# Substitutions in a minibinder against the phosphatase KdsC

The binder covered an exposed strand and the neighbouring, largely acidic loops of an archaeal KdsC, or 3-deoxy-D-manno-octulosonate 8-phosphate phosphatase. The third strand of this 67-residue minibinder paired with the target strand, the following loop reached among the target's loops, and a helix lay alongside. All structures, and all judgements of whether binding rose, fell or held, were computed rather than measured.

Target sequence: MIEWPKEWAPISKEQLKIFSKIKLIIFDVDGVFTDGTIIRDEKGIEQRTFSVIDGHGISRLKNLGILVGAVSREPSEITKSRMKKLKIDEIHIGSDDKSITVKEILKRRKIDTNDVAFMGDDIPDLRAFNEVGIKLAPANAQPQVRNQSDWITLASGGHGAVREVCEVIIHSVEFSRQSD

Starting design and first lead: MEVVARTEGNVVVLEGAAGGLWYEPSLDSPRALRTEANRRAVARRFILYYRRRFNAPDAELVFEEDR

The predicted pose of the binder on its target:
């Protein structure tokens, strides 16, 4: 078993067993892949900042056969392009209602809510929390989201929070193999 | 040159002689810039981008609240 580094949030053996069953992880984008801000210049041209290390984590999850989703209410071609580059399995950018989107994904893919995690940072994400069995938040999440979360990363959105979630899921799978 | 970080509602503005950048909270993170600490952190992270975007390698960040 690879040692779990102190730089990442602690996880219990009970949580490892639960997380090892995850078949789908759905991420909010802004505040999770990003710091929650949109940059505009004087011409109104929009930009966003993404962390490269998050992409490495997603690639590792996909190699384990775990599906990855991204959901955002913000319509953004920049975000769509980034998610396509990362080969995200479920790209839902510009969706009006995250809870409806999550329900539709689970129905179409025939995935049990107990096998699904959602990561969000702000109050609009609480509606999506109601649709999943595992609730995750980055360090920068609002108190109301943190209070309802099962596990909270030490890293902030845009600064490795997505990578940290990817690694805890991988660690959980490795733990399950050794426990057998 | 000075680049002044100031707040316009929920928006952080980095503004200097070479130009300006606006940092807005997204629909999915409407509270991302509510605290002064978060606003200052955003401004500090993006002064390097300002320097490159406007070819202003000597730009120095100053917060309006500190002036």
């Amino acid at each position: 078993m690879i040692e779990w580094p102190k730089e990442w949030a602690p996880i219990s053996k009970e949580q490892l067993k639960i997380f090892s069953k995850i078949k789908l992880i759905i991420f909010d984008v802004d505040g999770v892949f990003t710091d929650g801000t949109i940059i505009r210049d004087e011409k109104g041209i929009e930009q966003r900042t993404f962390s490269v290390i998050d992409g490495h984590g997603i690639s590792r999850l996909k190699n384990l056969g775990i599906l990855v989703g991204a959901v955002s209410r913000e319509p953004s071609e920049i975000t769509k392009s980034r998610m396509k580059k990362l080969k995200i399995d479920e790209i839902h950018i510009g969706s009006d209602d995250k809870s409806i989107t999550v329900k539709e994904i689970l129905k179409r893919r025939k995935i049990d809510t107990n096998d699904v995690a959602f990561m969000g940072d702000d109050i609009p994400d609480l509606r999506a929390f109601n649709e999943v069995g595992i609730k995750l938040a980055p360090a920068n999440a609002q108190p109301q989201v943190r209070n309802q979360s099962d596990w909270i990363t030490l890293a902030s959105g845009g600064h490795g929070a997505v990578r940290e979630v990817c690694e805890v899921i991988i660690h959980s799978v490795e733990f399950s193999r050794q426990s057998d | 040159m000075e680049v002044v970080a100031r707040t316009e509602g929920n928006v952080v503005v980095l503004e200097g002689a070479a130009g300006g950048l606006w940092y807005e909270p997204s629909l999915d993170s409407p509270r991302a810039l509510r605290t002064e600490a978060n606003r200052r952190a955003v401004a500090r992270r993006f002064i390097l981008y300002y320097r490159r975007r406007f070819n202003a390698p000597d730009a120095e960040l100053v917060f309006e609240e500190d002036r």

## Round 1: Y23W and E24Q

The first substitutions, Y23W and E24Q, lay in the binder's pairing strand, where Y23 rested against target I39, and E24 made a backbone hydrogen bond with target I38 and a salt bridge with R40. Together they were predicted to hurt binding. No reliable pose emerged, so neither added bulk nor lost charge could be singled out. The starting design remained the current lead.

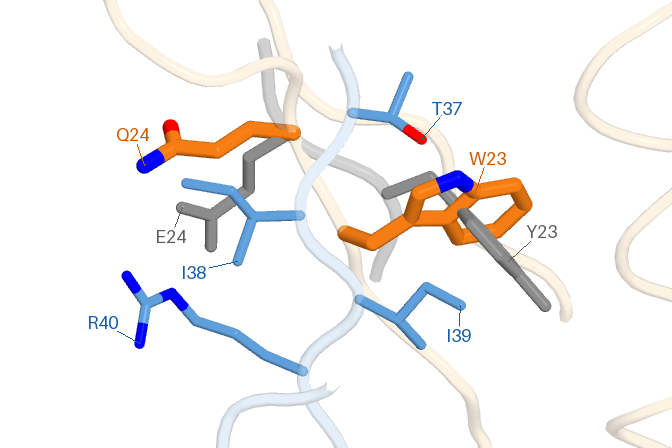
Y23W and E24Q laid onto the earlier pose near target T37, I38, I39 and R40, with old side chains gray, new ones orange and target residues blue. In every panel, a dashed line is a polar contact in that particular model; some don't hold up in repeat predictions, and the text doesn't count them.

## Round 2: G20K

G20K replaced a strand glycine whose backbone hydrogen-bonded to target E42. In models of the complex, the variant bound more favorably than the current lead and replaced it. The lysine lay against E42, plausibly helped by their opposite charges. Elsewhere, binder R45 gained a salt bridge with target D35, while binder Y49 lost its hydrogen bond to target Q47.

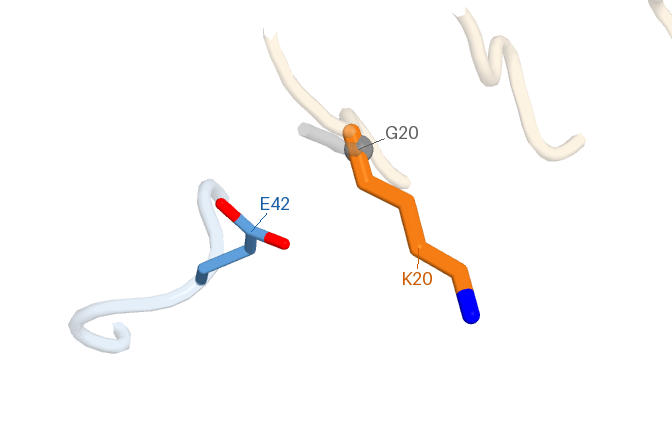
G20K beside target E42.

## Round 3: S26T and L33N

S26T and L33N altered the binder's loop, where S26 hydrogen-bonded to target D30 and the G36 backbone, and L33 touched target T37. Predicted affinity turned out lower, and both were dropped. The variant could not be placed with confidence, leaving the cause unresolved.

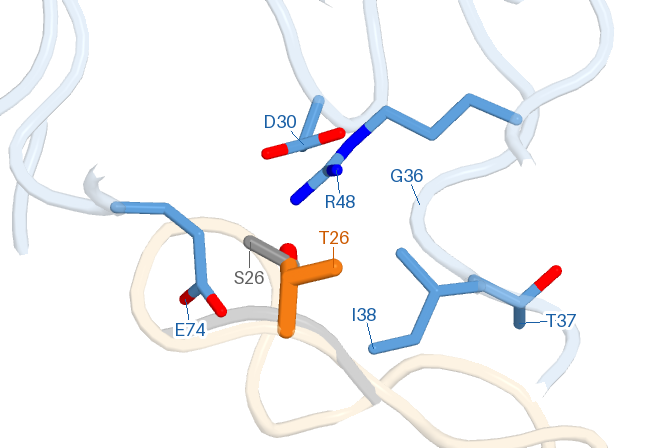
S26T near target D30, G36, I38 and E74.

## Round 4: Y23V and F46A

Y23V and F46A removed two aromatic rings from the binder: Y23 had touched target I39, and F46, on the helix, had met target D35, I39 and T49. A large enhancement of predicted binding followed, and both were kept. V23 contacted target T37 and I39, whereas A46 only grazed I39. Valine's preference for strands, or relief of crowding around I39, may have helped, but the two contributions were not separated.

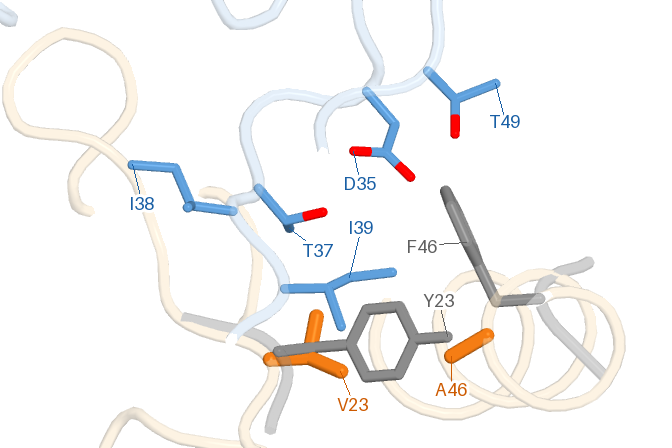
Y23V and F46A with target D35, T37, I39 and T49.

## Round 5: L33F

L33F enlarged the loop leucine resting on target T37. The computed verdict was an impaired binder, so leucine stayed. Phenylalanine still reached T37, but binder R31 lost its packing against target D122 and I123, suggesting that the ring disturbed the seating of the loop.

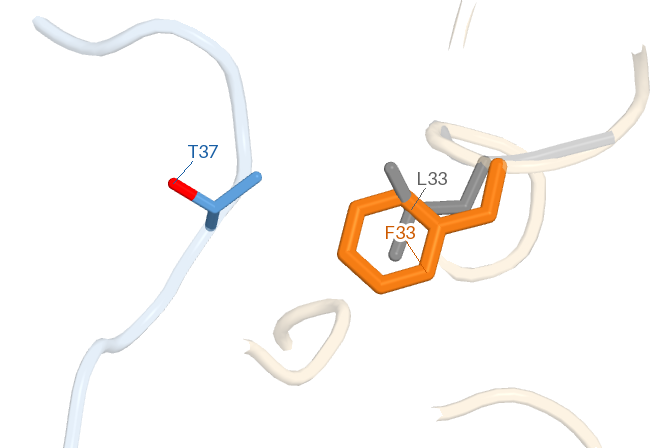
L33F beside target T37.

## Round 6: S29N

S29N replaced a loop serine that hydrogen-bonded to target D121 and the backbone of target D30 and G31. When it was modelled, the complex was destabilized, and serine was retained. Asparagine kept those bonds, yet binder D28 and P30 lost packing against target K98 and P124, and binder R31 lost its backbone bond to target D122. The larger side chain probably fitted at its neighbours' expense.

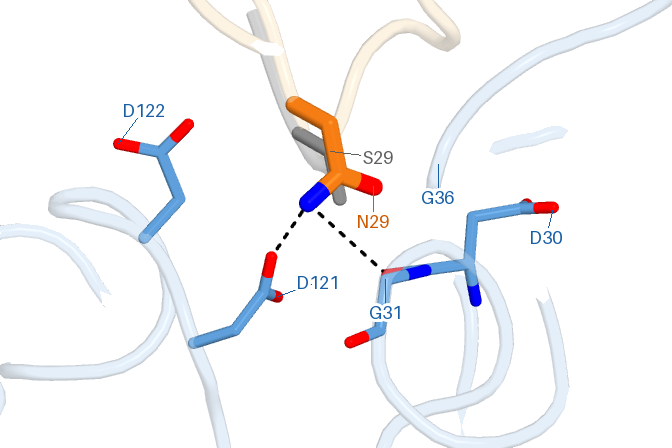
S29N among target D30, G31, G36, D121 and D122.

## Round 7: R31S

Next came R31S, at a loop arginine that formed a salt bridge with target D122 and touched I123 and Q142. It was predicted to help binding and joined the current lead. Serine hydrogen-bonded to D122 through both backbone and side chain while staying against Q142. A short hydroxyl may have satisfied this carboxylate without the cost of ordering a long, flexible arginine.

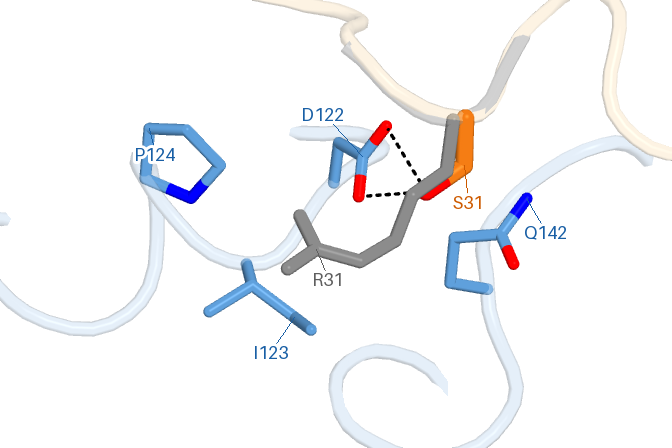
R31S with target D122, I123, P124 and Q142.

## Round 8: D28S

D28S removed a binder loop carboxylate that formed salt bridges with target R73 and K98 and hydrogen bonds with target S72 and the R73 backbone. The modelled variant bound far less favorably than the current lead and was discarded. Serine kept only the bond to the R73 backbone. The aspartate's interactions apparently outweighed any repulsion from the target's own nearby D28 and D30.

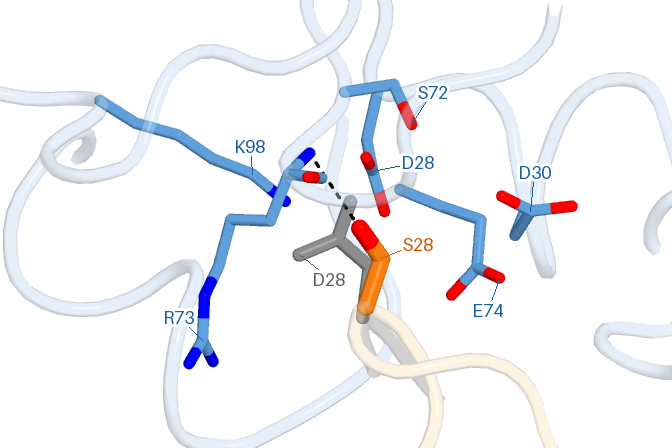
Binder D28S among target D28, D30, S72, R73 and K98.

## Round 9: S26F and R53H

S26F replaced the loop serine lying against target D30, I38 and E74, while R53H replaced a helix arginine paired with target D41. Computed affinity fell sharply, and neither was kept. F26 additionally reached target R48, and H53 held D41 by a hydrogen bond instead of a salt bridge. Binder L27 lost its backbone bonds to target R73 and E74. Either loop crowding or the lost charge pair could have been responsible.

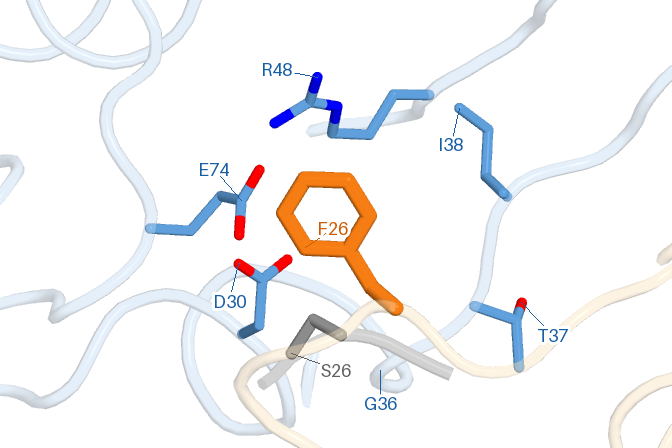
S26F near target D30, I38, R48 and E74.

## Round 10: V23E and S29P

The binder was changed by V23E, at the valine touching target T37 and I39, and S29P, at the serine bonded to target D30, G31 and D121. The predicted result was severe impairment, and the current lead stood. E23 retained only I39, P29 made no more than glancing contacts, and binder D28 lost its bond to target S72. Proline cannot donate hydrogen bonds, and glutamate is a poor partner for isoleucine, so both may have contributed.

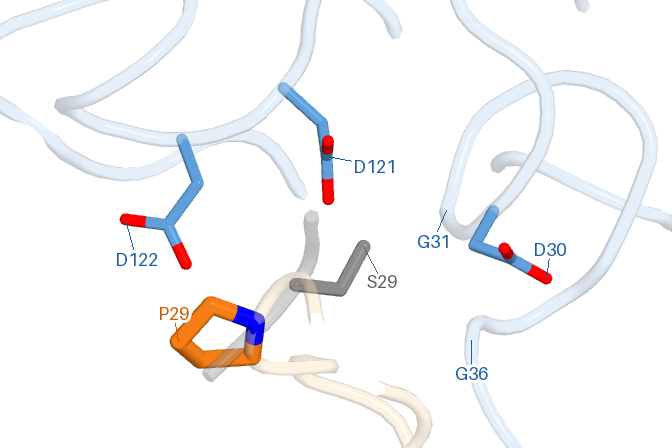
S29P among target D30, G31, D121 and D122.

## Round 11: E24R and A32V

E24R reversed the charge of the strand residue paired with target R40, and A32V enlarged a loop alanine resting on target G36. The models indicated an improved binder, which became the current lead. R24 preserved the backbone bond to target I38 and formed salt bridges with target E46 and E74, despite approaching R48. V32 merely brushed the surface, while binder W22 regained contact with target R40 and binder S26 its bond to target D30. The new charge pairs offered a plausible explanation, although E24R was never tested alone.

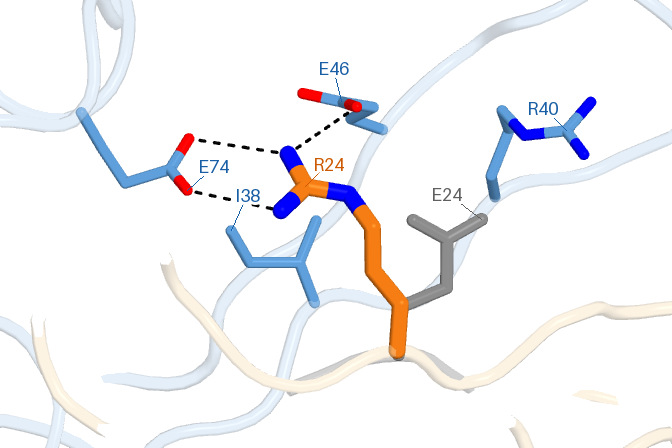
E24R with target I38, R40, E46 and E74.

## Round 12: D28Q

D28Q put a longer, neutral amide in place of the binder aspartate held by target S72, R73 and K98. The modelled complex was strongly destabilized, and aspartate stayed. Glutamine hydrogen-bonded to K98 but lost the salt bridge and the bonds to S72 and the R73 backbone, suggesting that polarity alone was insufficient here.

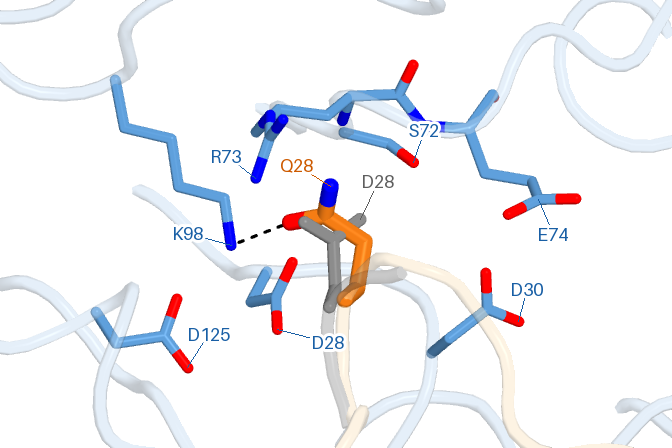
Binder D28Q near target D30, S72, R73 and K98.

## Round 13: D28W

D28W concerned the same aspartate and its bonds to target S72, R73 and K98. It was predicted to hurt binding greatly and was set aside. Tryptophan lay against target R73 and E74 without any of those bonds, so aromatic bulk seemed unable to replace the polar network.

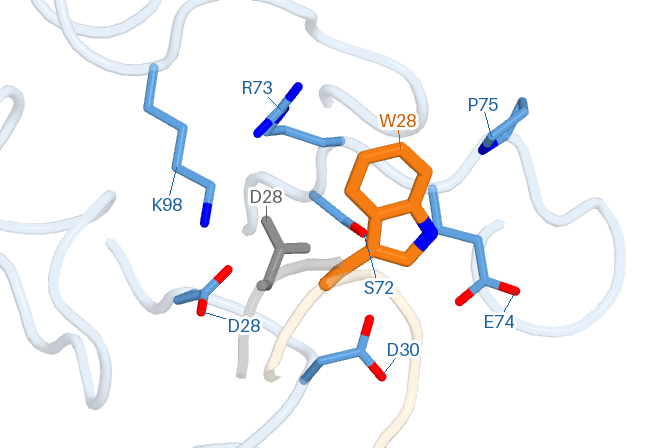
Binder D28W near target S72, R73, E74 and K98.

## Round 14: S26N and V42A

S26N changed the serine bonded to target D30 and G36, and V42A shortened a helix residue touching target T37. In the computed complex, this variant bound far less favorably than the current lead and was not kept. N26 reproduced the serine's contacts, while A42 had no lasting contact with the target. Lost helix packing may have mattered, but the contacts did not explain so large a decline.

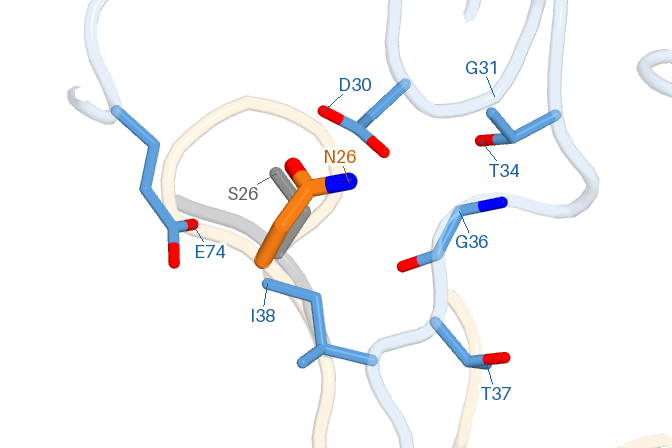
S26N near target D30, G36, I38 and E74.

## Round 15: S26R and P30G

S26R replaced that same serine beside target D30, and P30G removed a loop proline seated against target D122 and P124. Predicted affinity proved much lower, leaving the current lead in place. The binder shifted: R26 reached target D121 and the N140 backbone, G30 held no steady contact, and binder R24 lost its salt bridge with target E46. A long side chain in a more flexible loop may have pulled the interface out of position.

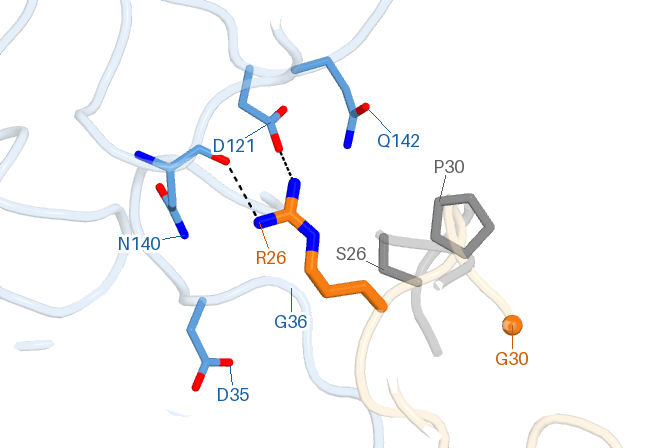
S26R and P30G, with the old binder laid onto the new pose, near target D35, G36, D121, N140 and Q142.

## Round 16: R24I and D28G

R24I and D28G removed two binder charges, one paired with target E46 and E74, the other with target K98. A large loss of predicted binding followed, and both were rejected. I24 kept the backbone bond to target I38 and touched R40, while G28 only skimmed its surroundings. The missing salt bridges were a likely cause, consistent with the other replacements of binder D28.

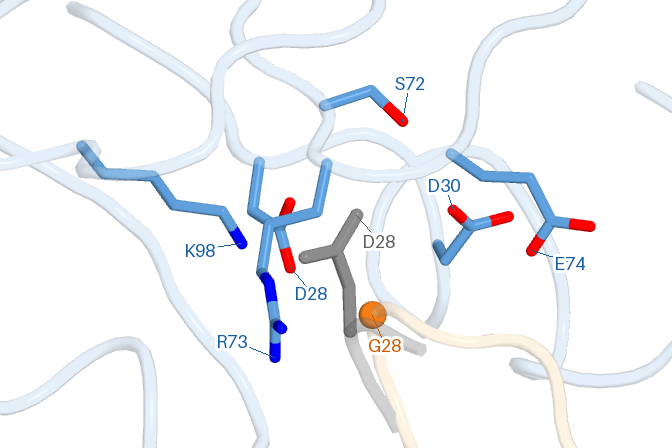
Binder D28G near target S72, R73, E74 and K98.

## Round 17: K20A and R45M

K20A shortened the lysine against target E42, and R45M replaced the helix arginine paired with target D35. The variant was predicted to be a poorer binder and was not adopted. A20 still touched E42 and bonded to it through the backbone, but M45 found no stable partner. Removing positive charge beside either acidic residue could have accounted for the loss.

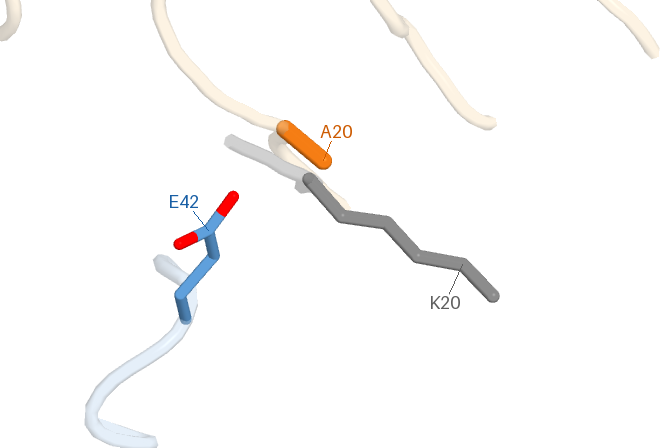
K20A beside target E42.

## The design with G20K, Y23V, E24R, R31S, A32V and F46A

The best design overall was the lead from round 11, which was predicted to bind far better than the starting design.

Final sequence: MEVVARTEGNVVVLEGAAGKLWVRPSLDSPSVLRTEANRRAVARRAILYYRRRFNAPDAELVFEEDR

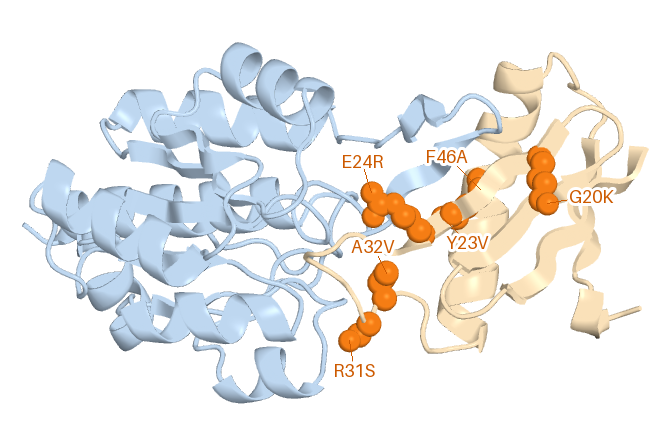
The whole final complex, with the target pale blue, the binder pale orange and side chains that differ from the start as orange spheres.

The predictions favored a binder strand paired through positions 22 and 24 with the backbone of target R40 and I38. Its preferred side chains were lysine at 20 beside target E42, valine at 23 against target T37 and I39 (tested with alanine at 46), and arginine at 24 between target E46 and E74 (tested with valine at 32). On the helix, the favored design retained V42 against target T37, and R45 and R53 opposite target D35 and D41, although these were varied only in paired substitutions.

In the binder's loop, the clearest preference was aspartate at 28, engaging target S72, R73 and K98. Small hydrogen-bonding serines at 26, 29 and 31 suited target D30, D121 and D122, with proline at 30 and leucine at 33 supplying packing. The models argued against replacing that aspartate, enlarging those serines or the leucine, and removing positive charges that faced the target's acidic residues.